Student: The target is a DUF1902 domain-containing protein from Phyllobacterium, possibly just one domain of it: MKKHTPSFVVSVFEEDGQWIAVNDDLPIATEAPSYSELLERVWEIAPEMAVLNGWVSDPKKLRLRFYIETDNSTAKAL

The starting design is a 93-residue minibinder: SRKEALEAEAKALKEELRALRKEFDEVFEELLEIKQEAERVAARAGEGDEEDIEEIEELERQLAHIREKLWKIQRQVISLQKEKRAIKRELRQ

The predicted pose of the binder on its target:
Amino acid sequence: MKKHTPSFVVSVFEEDGQWIAVNDDLPIATEAPSYSELLERVWEIAPEMAVLNGWVSDPKKLRLRFYIETDNSTAKAL
Amino acid sequence: SRKEALEAEAKALKEELRALRKEFDEVFEELLEIKQEAERVAARAGEGDEEDIEEIEELERQLAHIREKLWKIQRQVISLQKEKRAIKRELRQ
Repeated sequence: MKKHTPSFVVSVFEEDGQWIAVNDDLPIATEAPSYSELLERVWEIAPEMAVLNGWVSDPKKLRLRFYIETDNSTAKAL
Repeated sequence: SRKEALEAEAKALKEELRALRKEFDEVFEELLEIKQEAERVAARAGEGDEEDIEEIEELERQLAHIREKLWKIQRQVISLQKEKRAIKRELRQ
């Protein structure tokens, strides 16, 4: 229940020579050749998705936290 | 072999993800172009011109449609990315 403090954890990992960012709630799934390019791309896309989904009315209020998964992150059971 | 089948599936998902990402990028560029046009029209519409106000409203309708398209593509990418990660995990066993 995070309606009044819209903060999202974006999972970041490396796969097939690309840096990948994913969050199921925004939503966002994008990739870039480097971590810094990925962050730039995330900040281009995420505010548009957050406004569309009603998470924020002002894109400047969007808060993101980045969780960088090390190799073989096993927490995801699928 | 089981390994070869999983590798083929992962390769197919990689190509499908690439196609979806390319589509997303193209639609996102369209979004940016429409936003720029809306800004230009808004600068003119400061004079209260009804034709410019109607143009802004049309551009806003286009923006809403494009944003929904971007959302749908992101949902598809998320789904396929999860599938690919699961296959990659299985290949490590």

How does it sit on the target?

Tutor: Every verdict on binding here is a prediction from a modeled interface, so neither structures nor outcomes are measured.

The binder uses two helices. On helix 1, F24, F28 and L31 lie along the target helix carrying E44, I45 and E48. On helix 2, W71 rests against target P27 and L52, while Q74, V77 and I78 meet the target strand around A29. Several positive binder side chains, including K35, R67, K82, K84, R85 and K88, pair with the target's acidic residues.

Student: What happens with I78L+K88Y, on the binder's helix 2?

Tutor: The pair is predicted to strengthen binding and becomes the current lead. L78 keeps target D24 and A29 but trades P27 and I28 for V22. Y88 replaces a salt bridge to target D16 with a hydrogen bond, and lies against both E15 and D16. Leucine may fit the nonpolar strand surface better, and tyrosine offers a broad ring with a polar tip, but neither change can be credited alone.

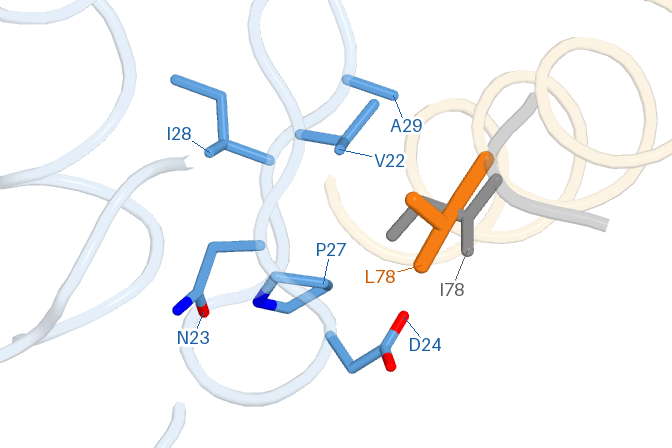
I78L, with the old side chain gray, the new one orange, and target residues including V22, D24 and A29 blue. Throughout, dashed lines are the polar contacts of just the one model drawn; a bond that most other predictions lack is treated as absent in the text.

Student: Building on that, what about W71S+K84R on helix 2?

Tutor: This step is predicted to be harmful, so the lead stays. Tryptophan covers target P27, M49 and L52, whereas the small serine reaches only M49. Position 84 moves its salt bridge from target E15 to D16. Lost nonpolar cover is a possible cause, though the two effects are not separated.

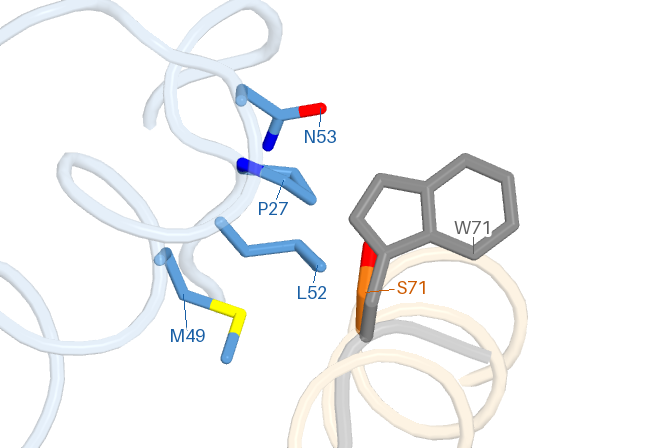
W71S beside target P27, M49, L52 and N53.

Student: And Q74M+Q81Y, facing the target's strands?

Tutor: They are predicted to be harmless, with no gain, and are not kept. M74 adds nonpolar contact but loses glutamine's hydrogen bond to the backbone of target A29. Y81 extends from target I20 to A29 and T30 and hydrogen-bonds to E31. Gains and losses may cancel.

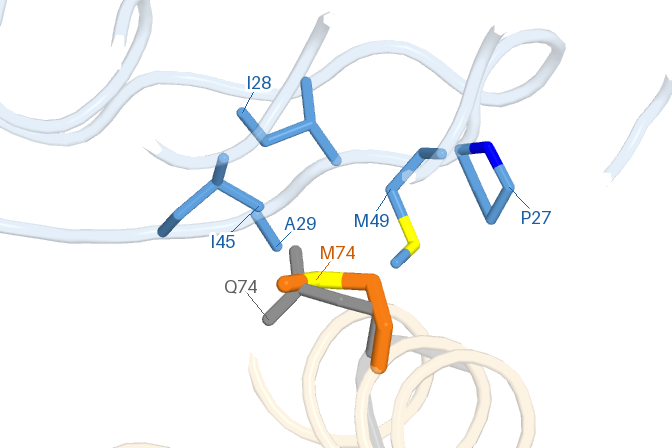
Q74M among target P27, I28, A29 and M49.

Student: How does R67M+Q81I do on helix 2?

Tutor: It is predicted to weaken binding. M67 still touches target L52 but loses the salt bridge to E48. I81 adds target V22 and A29 to its contact with I20, so the missing charge pair seems the likelier cost.

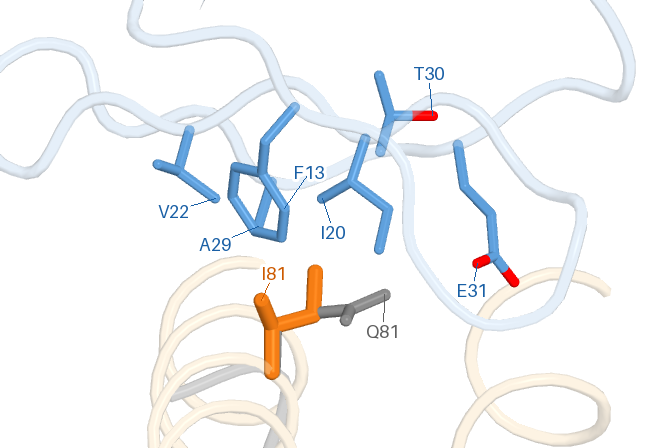
Q81I near target I20, V22 and A29.

Student: What if Q81Y+K84R come together?

Tutor: The prediction is weaker binding. Y81 again hydrogen-bonds to target E31, and R84 pairs with target D16 as well as E15. Meanwhile, binder K14 loses its bridge to D16. The new contacts look reasonable and do not clearly explain the decline.

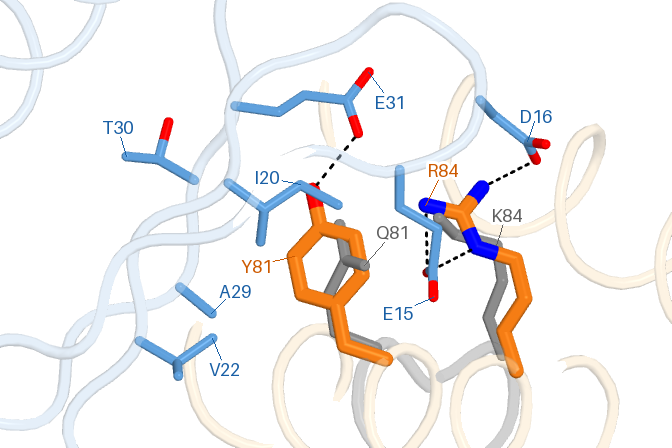
Q81Y+K84R with target E15, D16, I20 and E31.

Student: What about L31F+V77A, one change on each helix?

Tutor: Predicted binding is about the same, and the lead stands. F31 keeps target E48 and also reaches L52, while the shorter A77 nearly lets go of target A29. Either these offset each other or neither matters much.

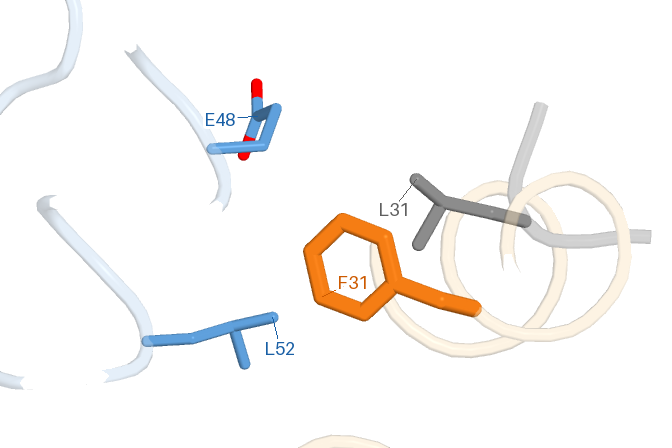
L31F next to target E48 and L52.

Student: And K84R+Y88Q, toward the end of helix 2?

Tutor: That combination is predicted to be harmful. R84 bridges to target E15 and D16, but Q88 only grazes them, giving up tyrosine's packing and hydrogen bond. An extra charge pair apparently does not make up for that.

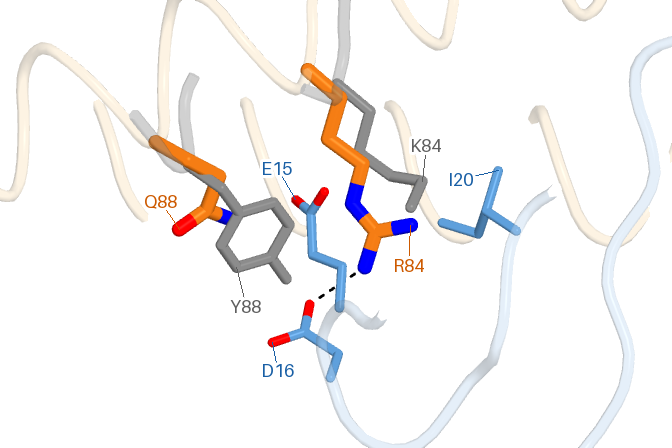
K84R+Y88Q near target E15, D16 and I20.

Student: What does F24L+K84Y do?

Tutor: It is predicted to weaken binding greatly. On helix 1, residue 24 leaves target I45 for T30. Y84 touches and hydrogen-bonds to target E15, but has no charge to sustain lysine's salt bridge. A nonpolar contact and a charge pair are disturbed at once, and either could be costly.

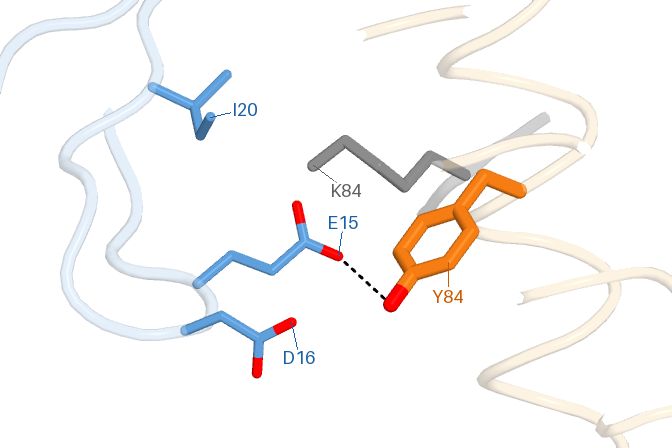
K84Y beside target E15, D16 and I20.

Student: How about R85K+Y88R on helix 2?

Tutor: This is predicted to be neutral, so the lead is unchanged. K85 retains target F13 and the bridge to E69, but loses D71. R88 lies against target E15 and swaps tyrosine's hydrogen bond to D16 for a salt bridge. Arginine may be an adequate substitute because it still engages both residues.

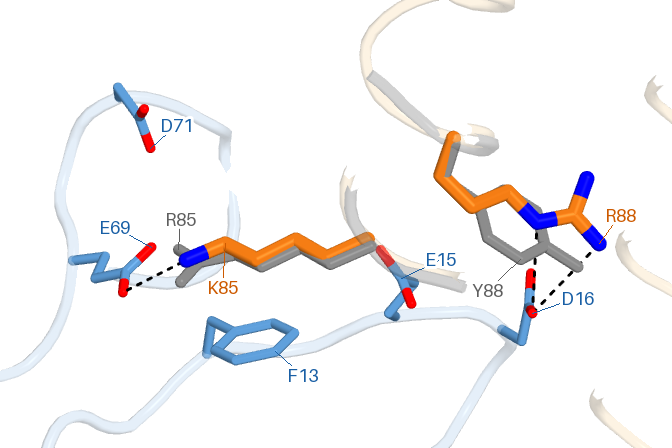
R85K+Y88R with target F13, E15, D16, E69 and D71.

Student: And V77Q+R85K on the same helix?

Tutor: Little moves in the predicted binding. Q77 only brushes target A29, where valine sits snugly, and K85 again drops target D71 while holding F13 and E69. Neither lost contact appears essential.

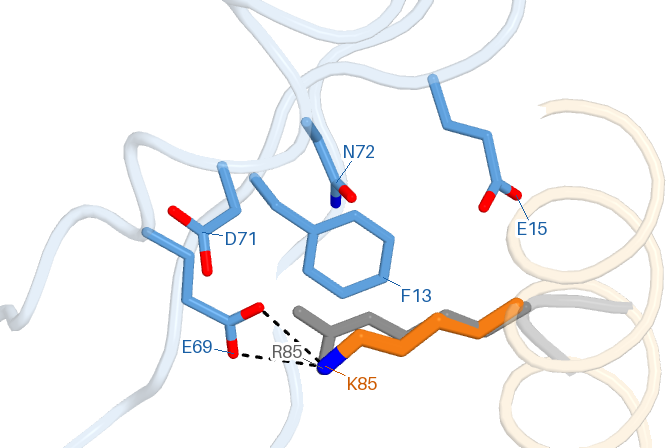
R85K near target F13, E69 and D71.

Student: What about R85K+R92T, reaching the binder's tip?

Tutor: The pair is predicted to be harmless but brings no benefit. K85 behaves as before, and residue 92 goes from skimming target D71 to skimming S73. It probably has little to lose at this edge.

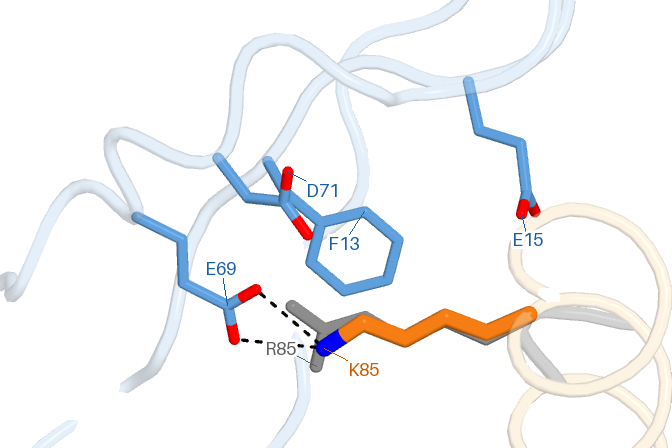
R85K alongside target F13, E15, E69 and D71.

Student: What comes of F24M+Y88N?

Tutor: Binding is predicted to weaken. M24 preserves the contact with target I45. The short N88 hydrogen-bonds to target E15, but loses tyrosine's packing and its bond to D16, and binder K14 also loses its bridge to D16. That suggests a looser hold on this part of the target, although methionine may contribute too.

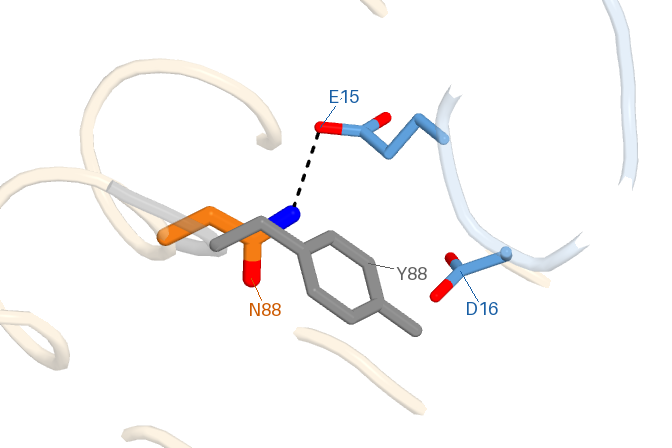
Y88N beside target E15 and D16.

Student: And W71G+K84R?

Tutor: It is predicted to be harmless, though it does not replace the lead. G71 gives up nearly all of tryptophan's contact with target P27, M49 and L52, while R84 bridges to both target E15 and D16. Since glycine removes even more than serine, lost bulk alone cannot explain the decline with W71S+K84R. The contacts leave that difference unresolved.

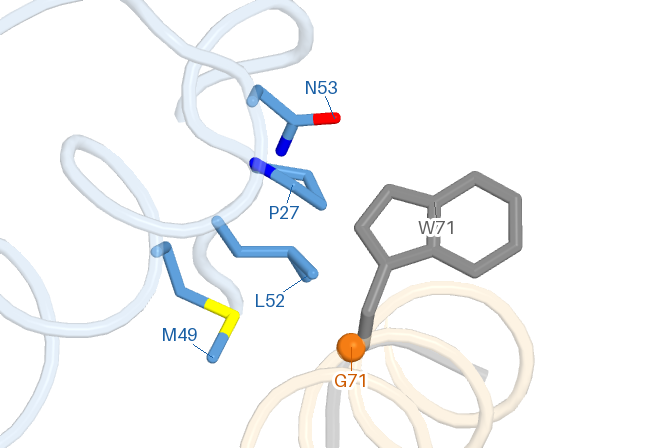
W71G near target P27, M49, L52 and N53.

Student: What about E50P+V77S, both on helix 2?

Tutor: No real change in binding is predicted. Binder position 50 has no lasting target contact either way, and proline seems tolerated there despite its tendency to disrupt helices. S77 scarcely reaches target A29, again suggesting that valine's contact is dispensable.

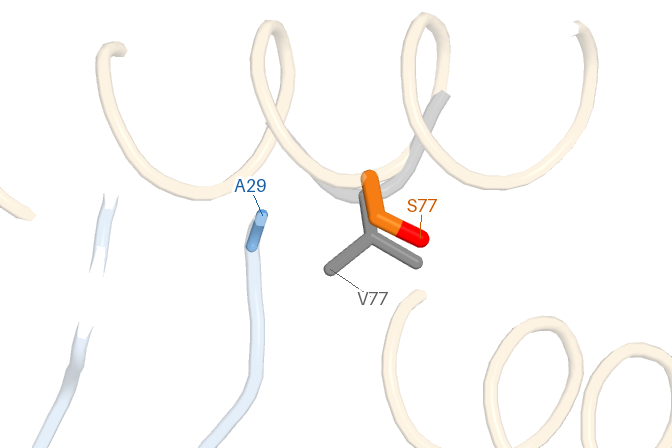
V77S opposite target A29.

Student: How does F28K+R67I fare, facing the target's helix?

Tutor: The step is predicted to be harmful. On helix 1, K28 turns packing against target E44 into a salt bridge, but brings its positive charge near target R41. I67 keeps target L52 and loses the bridge to E48, as methionine does. Repulsion and the lost bridge are both plausible causes.

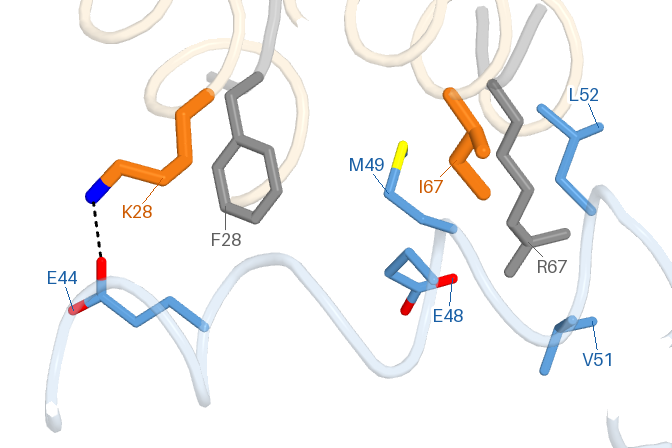
F28K+R67I with target E44, E48 and L52.

Student: And A64F+I66F on helix 2?

Tutor: These are predicted to leave binding much as it is. F64 settles against target L52, which alanine hardly reaches, while position 66 makes no stable target contact before or after. More nonpolar surface here brings no evident reward.

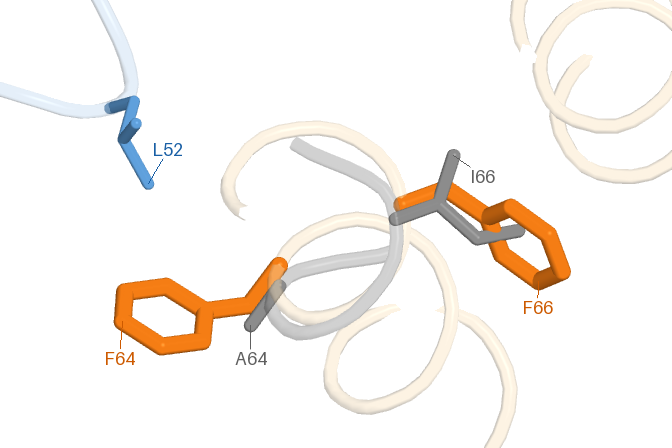
A64F+I66F with target L52.

Student: What about K84N+Y88F, also on helix 2?

Tutor: A large loss of binding is predicted, and the lead stays. N84 hardly reaches target E15, so lysine's salt bridge is gone. F88 still lies against target E15, but without tyrosine's hydroxyl it cannot hydrogen-bond to D16. Losing the polar links to both acidic residues at once may account for the size of the drop.

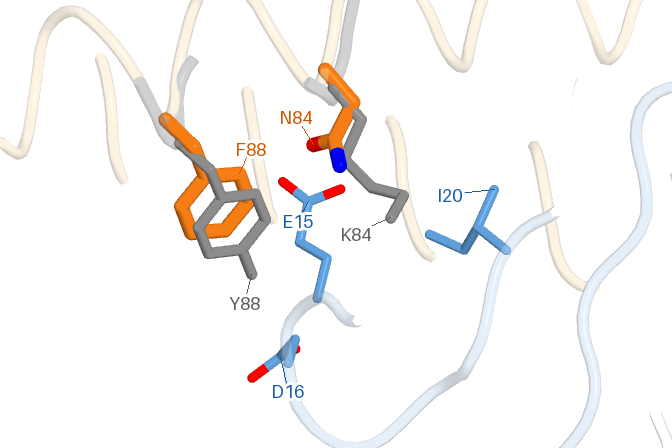
K84N+Y88F near target E15, D16 and I20.

Student: What does F28L+A64H do?

Tutor: It is predicted to be helpful and becomes the current lead. L28 rests on target E44 as phenylalanine does, and H64, like alanine, only grazes target L52. Binder R75 also loses its hydrogen bond to the backbone of target D24. These contacts do not explain the gain, and neither change is isolated.

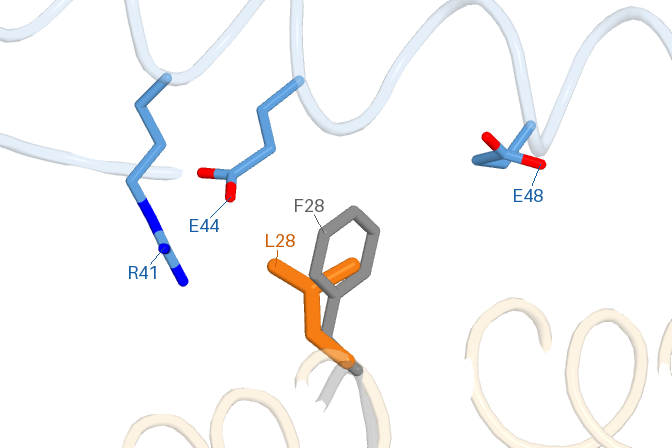
F28L beside target R41, E44 and E48.

Student: Which design comes out best overall?

Tutor: The one carrying F28L+A64H+I78L+K88Y. It is predicted to bind far better than the starting design, and its interface is modeled with confidence. Its sequence is: SRKEALEAEAKALKEELRALRKEFDEVLEELLEIKQEAERVAARAGEGDEEDIEEIEELERQLHHIREKLWKIQRQVLSLQKEKRAIYRELRQ

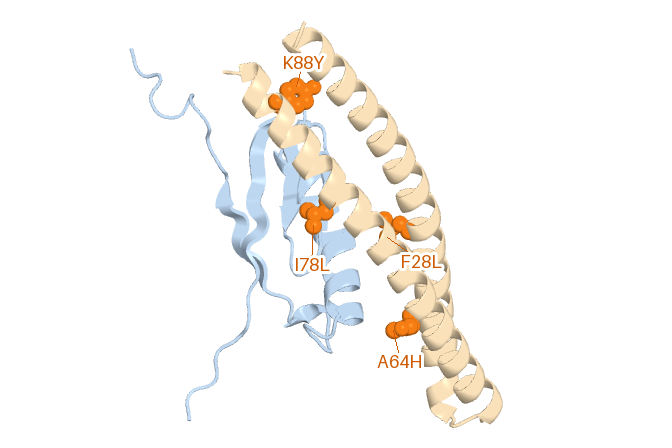
The whole final complex, with the target pale blue, the binder pale orange, and the side chains changed by F28L+A64H+I78L+K88Y as orange spheres.

Student: So what does this target want from a binder?

Tutor: The predictions favor a nonpolar center bordered by side chains that pair with the target's acidic residues. Because the changes come in pairs, each position's role is an inference.

In the center, they favor binder F24 against target I45, an uncharged L28 against target E44, and L78 over target V22 and A29. Around it, they favor positive side chains at binder positions 67 and 84, with arginine bridging to target E48 and lysine to target E15. Binder position 88 seems to need a long side chain that engages both target E15 and D16, as tyrosine and arginine do. Positions 77 and 92 look forgiving, and 85 accepts lysine.

The predictions argue against removing the charge at binder position 67 or 84, replacing F24, putting lysine at 28 near target R41, or giving 88 a side chain that lets go of target D16.